# Fitting a minibinder to a helical face of a response regulator

How does a binder grip a surface that offers so few large side chains at its centre? The target is a response regulator transcription factor from Chloroflexota, possibly a single domain of it. The site is mostly a helical face, where glycines and alanines lie among larger nonpolar residues, bordered by loops with polar and charged groups. A binder has to follow this uneven relief and repay any polar group it takes away from water.

Target sequence: MIADDHAMVRSGLAGFLLASDDLELVGEASNGSEAVRACAETRPDVVLMDLMMPGMDGATAIRAIHEAYPDIRVIALTSFPEQDLVQRALGAGAISYLLKNVGADELAGAIRGASVGRSTLAPEAAEALKVQAKHPLEGHDASEA

The starting design, a helical minibinder of 65 residues: SPRMTKPAKRELLVGYREFLEFRGELTPARARALEDILAQLSRARTPDDVDAVVETFKPFVRGLQ

In silico complex, binder last:
Amino acid sequence: MIADDHAMVRSGLAGFLLASDDLELVGEASNGSEAVRACAETRPDVVLMDLMMPGMDGATAIRAIHEAYPDIRVIALTSFPEQDLVQRALGAGAISYLLKNVGADELAGAIRGASVGRSTLAPEAAEALKVQAKHPLEGHDASEA
Amino acid sequence: SPRMTKPAKRELLVGYREFLEFRGELTPARARALEDILAQLSRARTPDDVDAVVETFKPFVRGLQ
Repeated sequence: MIADDHAMVRSGLAGFLLASDDLELVGEASNGSEAVRACAETRPDVVLMDLMMPGMDGATAIRAIHEAYPDIRVIALTSFPEQDLVQRALGAGAISYLLKNVGADELAGAIRGASVGRSTLAPEAAEALKVQAKHPLEGHDASEA
Repeated sequence: SPRMTKPAKRELLVGYREFLEFRGELTPARARALEDILAQLSRARTPDDVDAVVETFKPFVRGLQ
């Protein structure tokens, strides 16, 4: 499933999926609330979630999906990786974090990985987590959870 | 999807062109290739013809990597 408020972005990502024989687009959503409802209807294996949609923010939508449908894997997408945005998306239950400039093969690999429970982090997201690990409340980031 | 209708596939290709333009990735060569794919789709008469057009689209998408 693809959740993004821009029809052009949804068409582009759908084109990437069409290039892979093992991937199928089963639904679309233009906002976070619609994405949560569409998960009940289409039961996707993987959701591509834009974080910057108007209305319900992407992290809130990710949390709602993760709590209601724990078997559905969510890949967060963004144009601008920020440390707080990365942490909120992953803390809400996103398995992976990518930039919207992702290529078709990279996206297909991330979707396949997500379907079997493997995380994929864009270099910018991984860098944001490393900065947090260097400046945590003193080295207790992941161990405290 | 393998079951998309001809109008749905045309809409996807038009939107995909706009997507490349938005990303700054629509070169004159890529624009011509998409126009050629759209022309092939316009000439497609059977479901098998439409599927053949999709097979030409796949390497175009992957060639952007």

Every verdict on binding is a prediction drawn from a modelled interface; neither structures nor outcomes are measured.

At the start, binder helix 1 lies along the target helix from M8 to L18 and reaches the target loop K100 to V102. Binder helix 3 covers the target from G15 to D21 and also meets target D105. Each step makes one or two changes to the baseline, meaning the best design so far, and is compared with it.

## The rim of the interface

As a variant of the starting design, Q65S is predicted to be about as effective a binder. The binder's terminal glutamine rests against target G103 and A104 and hydrogen-bonds to the A104 backbone, whereas the shorter serine keeps no lasting contact. A hydrogen bond at a chain end may be worth little, since water readily replaces it. The baseline keeps Q65.

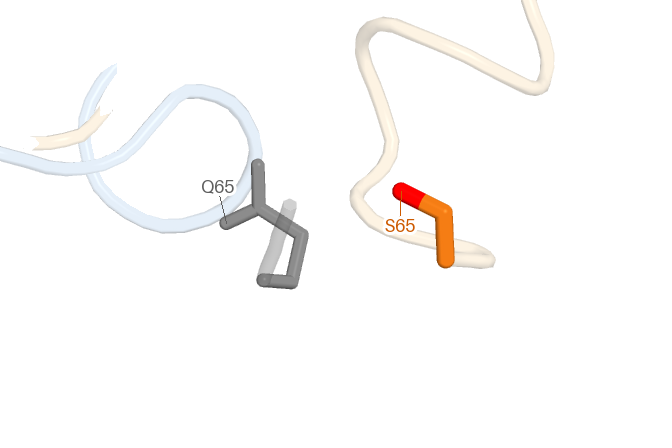
Q65S with the old binder laid onto the new pose, the old side chain gray and the new one orange; target residues, blue in the close-ups, are too distant to appear here. Dashes in these pictures mark polar contacts in a single prediction; the discussion ignores those that don't recur across predictions.

F22H+T56V likely favors complex formation, according to the prediction, and becomes the baseline. Histidine at binder position 22 leans on target M8 just as phenylalanine does, while position 56 in helix 3 has no steady target contact as either threonine or valine. The contacts do not explain the gain, and neither change can be credited alone.

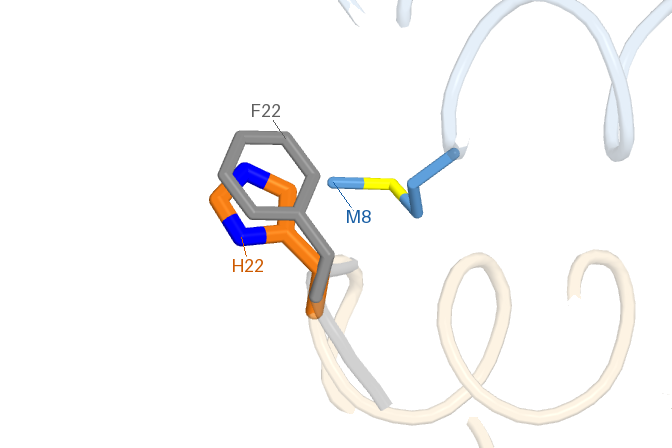
F22H beside target M8.

## Helix 1 along the target helix and loop

The thing to know about F19Y is that it weakens the predicted interaction, so it is dropped. Either ring at this helix 1 position sits against target M8, V9, G12 and F16. Elsewhere, binder E18 gains contact with target M8, and binder R62 loses its salt bridge to target D105. Tyrosine adds only a hydroxyl, which plausibly finds too little room or no good partner in this nonpolar patch.

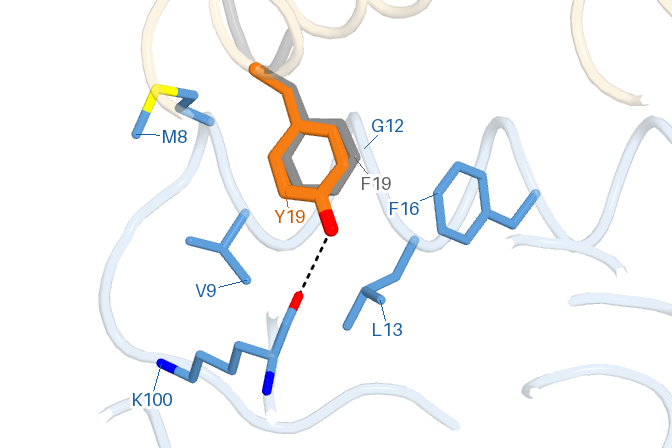
F19Y among target M8, V9, G12, L13, F16 and K100.

Binding is computed next for S1N+R23E, which hurts it greatly and is discarded. Binder S1 has no steady contact, but R23, in helix 1, lies against target N101 and hydrogen-bonds to the backbone of target K100, N101 and V102. The variant cannot be placed reliably on the target. R23E is the likelier cause, though it is not isolated: arginine can donate hydrogen bonds to several backbone carbonyls, while glutamate would face them with oxygens of its own.

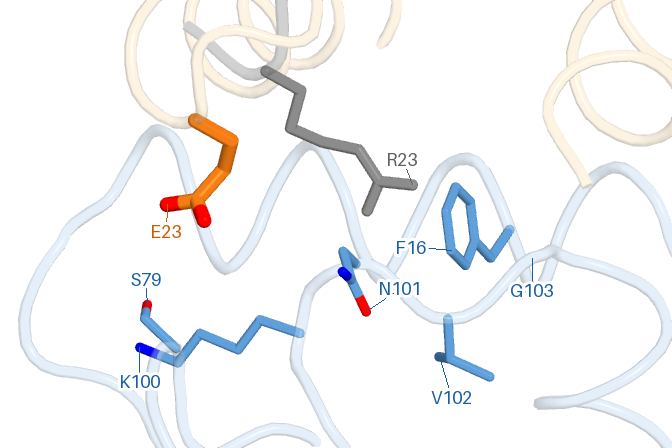
R23E near target F16, S79 and the loop from K100 to G103.

Seemingly, the F19L variant's affinity, as modelled, is far lower than the baseline's, and F19 stays. The binder's phenylalanine spans target M8, V9, G12 and F16; with leucine, no dependable binding arrangement emerges. Both residues are hydrophobic, so that property alone appears insufficient. A broad, flat ring can probably cover the surface over a glycine in a way that a smaller, branched side chain cannot.

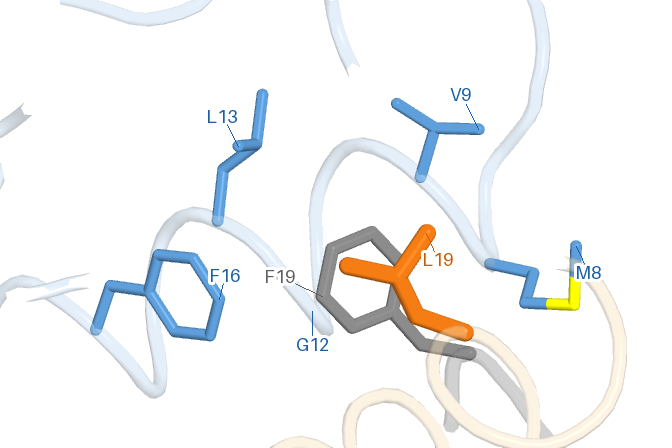
F19L with target M8, V9, G12, L13 and F16.

As a variant of the baseline, L12Y+K58E is predicted to be a much weaker binder and is set aside. In the baseline, binder L12 in helix 1 touches target A14, while binder K58 in helix 3 touches target A19 and forms a salt bridge with target D21. The variant's placement is too uncertain to read contacts from. Tyrosine may be too bulky, glutamate may repel the aspartate, or both may matter.

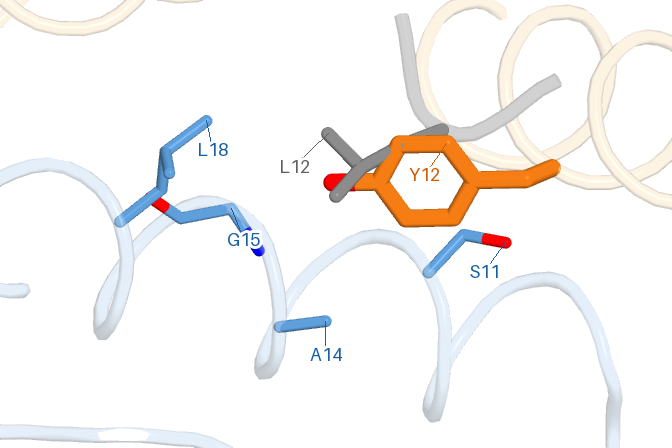
L12Y beside target S11, A14, G15 and L18.

L12Y+V61I is expected to disfavor complex formation strongly, and it too is dropped. Tyrosine keeps the contact with target A14 and adds target S11, L25 and E28, with a hydrogen bond to E28. Isoleucine in helix 3 meets target F16 and A19, as valine does. Binder R3 now reaches target E24 and binder M4 reaches target L18 and L25, while binder V54 loses target L18.

Extra contacts therefore need not mean a better fit. L12Y is common to both of these steps, which makes it the suspect, but it is never tested alone.

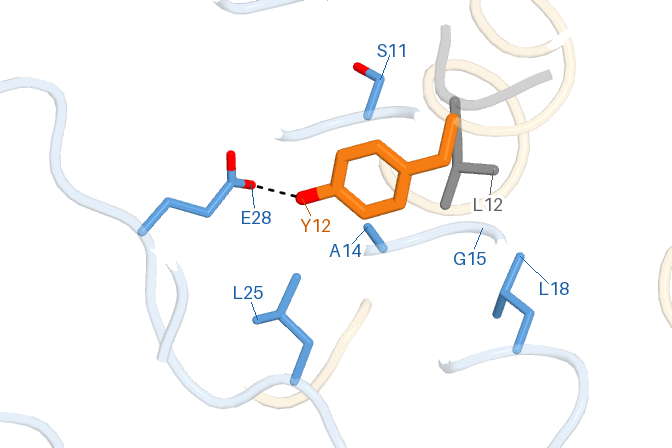
L12Y with target S11, A14, G15, L18, L25 and E28.

What matters about E18N is that it weakens the modelled interaction, so E18 remains. Glutamate and asparagine at this helix 1 position both only graze target M8, and the contacts offer no explanation. One possibility lies within the binder, since asparagine is a poorer helix former than glutamate.

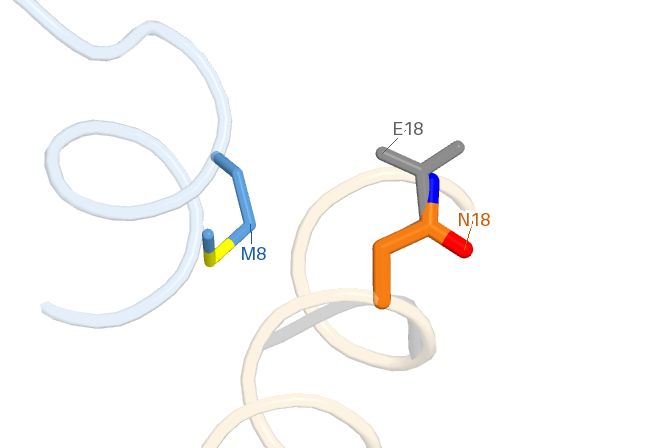
E18N next to target M8.

Evaluated in turn, Y16F helps predicted binding and joins the baseline. The binder's ring, in helix 1, covers target G12, G15 and F16 both before and after. Around it, binder E18 gains contact with target M8 and binder R23 with target F16, while binder R62 trades its salt bridge to target D105 for a hydrogen bond to the backbone of target A19.

A reasonable inference is that this glycine-rich surface suits a ring without a hydroxyl, which is costly to strip of water. That echoes the result at binder position 19.

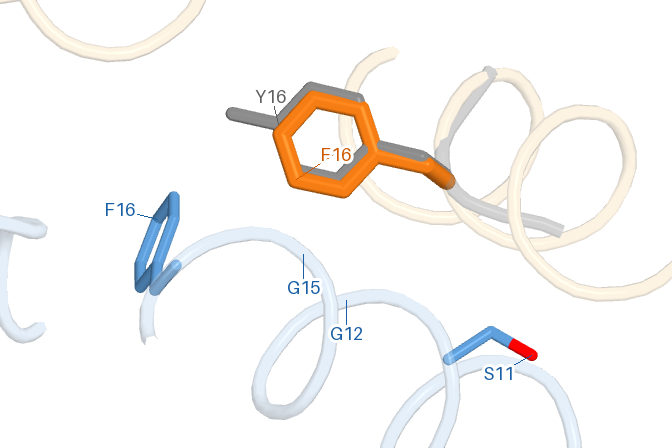
Y16F over target S11, G12, G15 and F16.

The G15P variant's computed affinity appears far lower than the baseline's, and the change is rejected. The binder's own G15 lightly brushes target M8 and S11, whereas proline presses against S11. Proline lacks the backbone NH needed for helical hydrogen bonding, so it probably distorts helix 1 right beside binder F16 and a turn from binder F19.

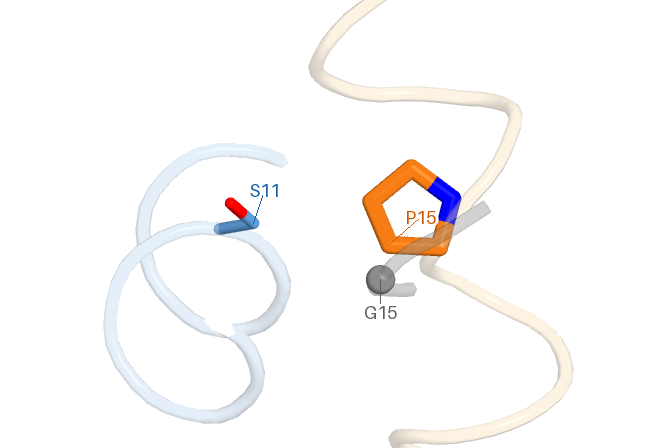
G15P on the binder, facing target S11.

## Around target L18 and along helix 1

Relative to the baseline, F57L is predicted to be a weaker binder and is not kept. From helix 3, phenylalanine covers target G15 and L18, but leucine retains only L18. A new contact between binder S1 and target E24 evidently does not compensate. Glycine has no side chain to meet the binder halfway, so the ring's reach seems to count.

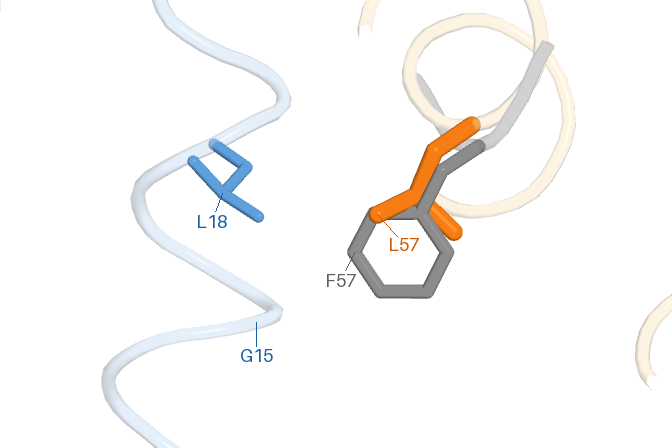
F57L against target G15 and L18.

S1A+L12V likely disfavors formation of the modelled complex, and the baseline stands. Alanine gives up the faint contact of binder S1 with target E24. Valine keeps target A14 and adds target L18, and binder K6 gains target L25 and V26. These contacts do not account for the decline. Valine's lower helix propensity could contribute, although the two changes are not separated.

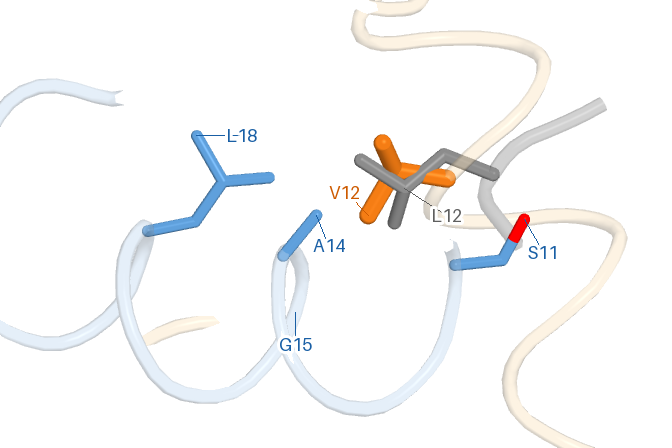
L12V near target S11, A14, G15 and L18.

The thing to know about F19I is that it greatly weakens the predicted interaction, so F19 is again retained. In the current baseline this ring lies on target V9, G12 and F16, while the isoleucine variant finds no convincing position on the target. Taken with leucine and tyrosine, this suggests a patch that needs a side chain both flat and nonpolar.

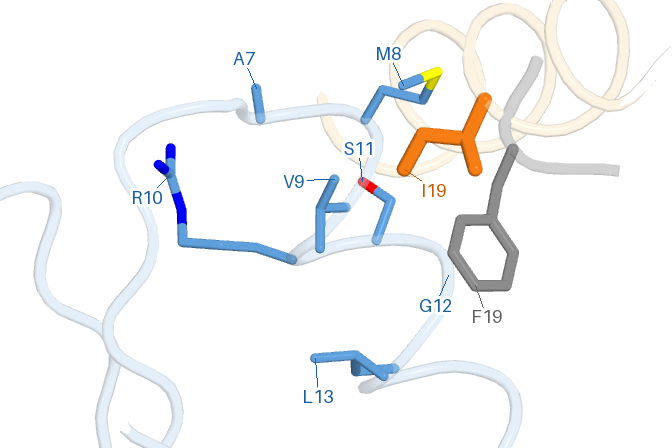
F19I laid onto the earlier design's pose, with target residues A7 through L13.

Binding is computed for E11D, which neither helps nor hurts appreciably and is not adopted. Either acid at this helix 1 position makes only glancing contact with target S11, and binder S1 gains contact with target E24. Shortening a peripheral side chain while preserving its charge presumably alters little that the target encounters.

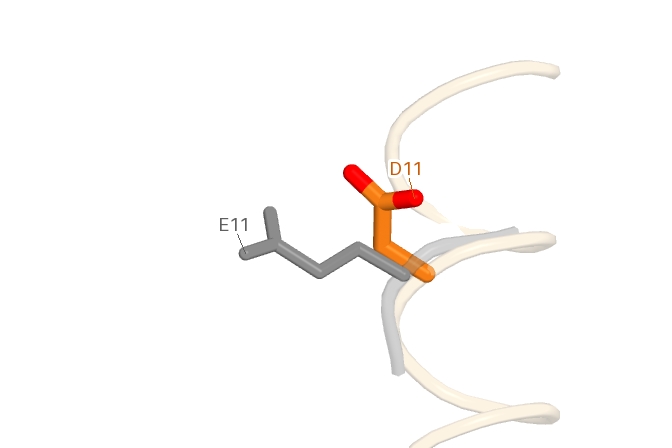
E11D, with no target residue near enough to be drawn.

Seemingly, the R23Y variant's predicted affinity is far below the baseline's, so arginine stays. Binder R23 contacts target F16 and N101 and hydrogen-bonds to the backbone of target K100, N101 and V102. Tyrosine merely rests against K100, with all those bonds gone. This step isolates position 23, and it supports the idea that the loop needs arginine's spread of hydrogen bond donors.

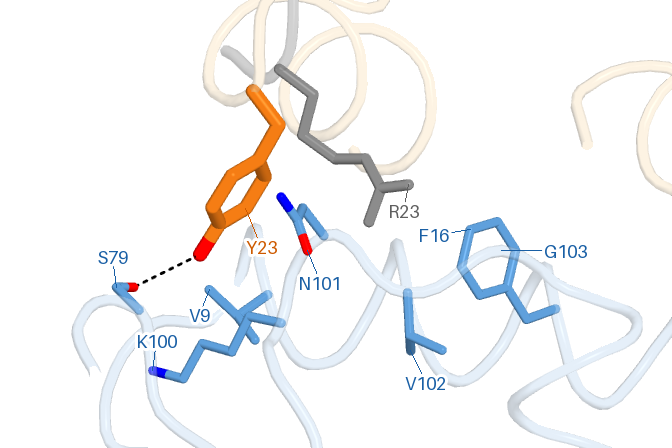
R23Y with target V9, F16, S79 and the loop from K100 to G103.

As a variant of the baseline, K9L is predicted to be a stronger binder, and it is carried forward. Lysine at this helix 1 position has no lasting target contact, while leucine just reaches target L18. Binder P2 also gains target E24, and binder L12 gains target G15. With so light a direct contact, the benefit may come from extending the nonpolar edge or from subtly reseating the helix.

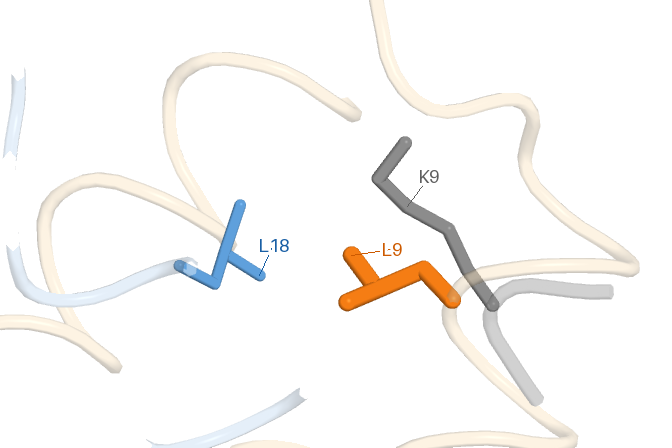
K9L beside target L18.

L9T+F57H is expected to disfavor complex formation and is left behind. Threonine loses the light touch on target L18. Histidine still contacts L18, but hydrogen-bonds to the backbone of target G15 in place of phenylalanine's packing there. Binder L12 gains target L18, and binder E55 comes close to the like charge of target D21. Both changes add polarity around a nonpolar patch, a cost that the new hydrogen bond may not repay; their separate shares are unknown.

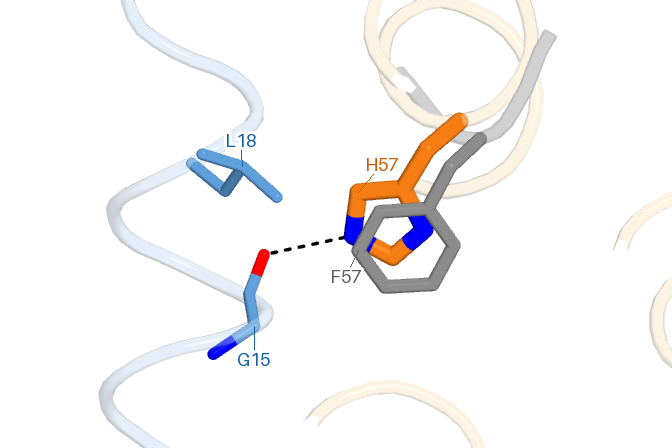
F57H with target G15 and L18.

## The binder's outer surface and C-terminal edge

The point about R43K+R45E is that it leaves the predicted interaction essentially alone, and the baseline is unchanged. Binder position 43 in helix 2 and position 45 in the following loop make no steady target contact before or after. Even a charge reversal seems tolerated at this spot outside the interface.

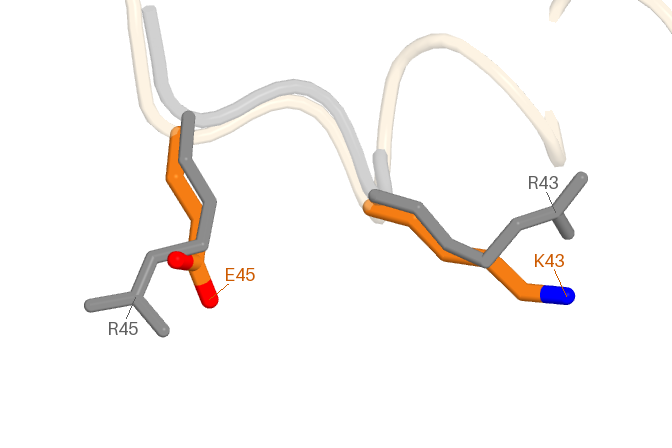
R43K+R45E, with no target residue close enough to show.

When evaluated, L64Y hurts computed binding and is not retained. Leucine near the end of binder helix 3 only skims target F16, whereas tyrosine lies firmly against it. The closer contact does not explain the loss, although accommodating a larger ring and its hydroxyl may carry a cost.

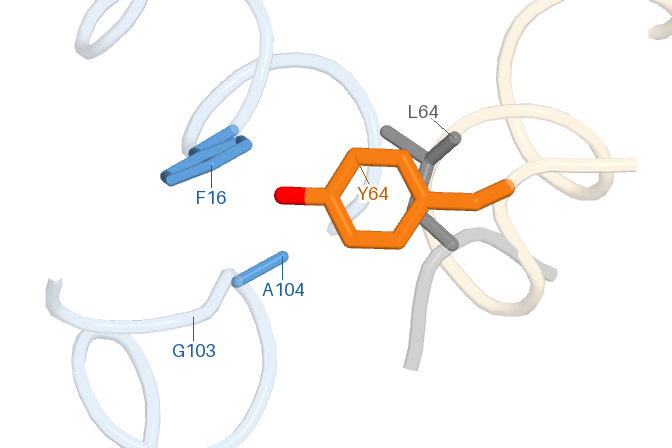
L64Y near target F16, G103 and A104.

## The interface as a whole

The best design overall carries K9L+Y16F+F22H+T56V. It is predicted to bind far better than the starting design, and its interface is modelled with confidence.

Final sequence: SPRMTKPALRELLVGFREFLEHRGELTPARARALEDILAQLSRARTPDDVDAVVEVFKPFVRGLQ

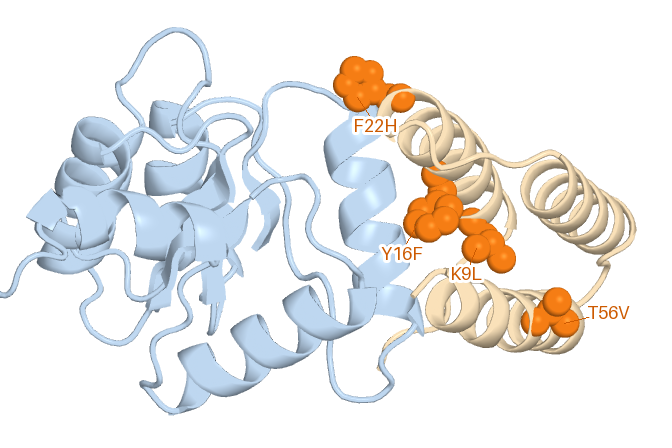
The whole final complex, with the target pale blue, the binder pale orange and the side chains that differ from the start as orange spheres.

The predictions favor phenylalanine at binder positions 16, 19 and 57, covering target G12 and G15 and their nonpolar neighbours. An added hydroxyl is disfavored at 16 and 19, as are the aliphatic replacements tried at 19 and 57, with position 19 especially demanding. They also favor arginine at binder position 23, where it bonds to the backbone of the target loop from K100 to V102.

Around this core, the favored binder has leucines at 9 and 12 and keeps V54, V61 and K58, the last paired with target D21, although those three are not tested individually. H22 and V56 are supported only as a pair. Binder positions 11, 43, 45 and 65 tolerate the changes tried. The predictions advise against proline at binder position 15, asparagine at 18 and tyrosine at 64 and, less certainly, against tyrosine or valine at 12 and more polar side chains around target L18.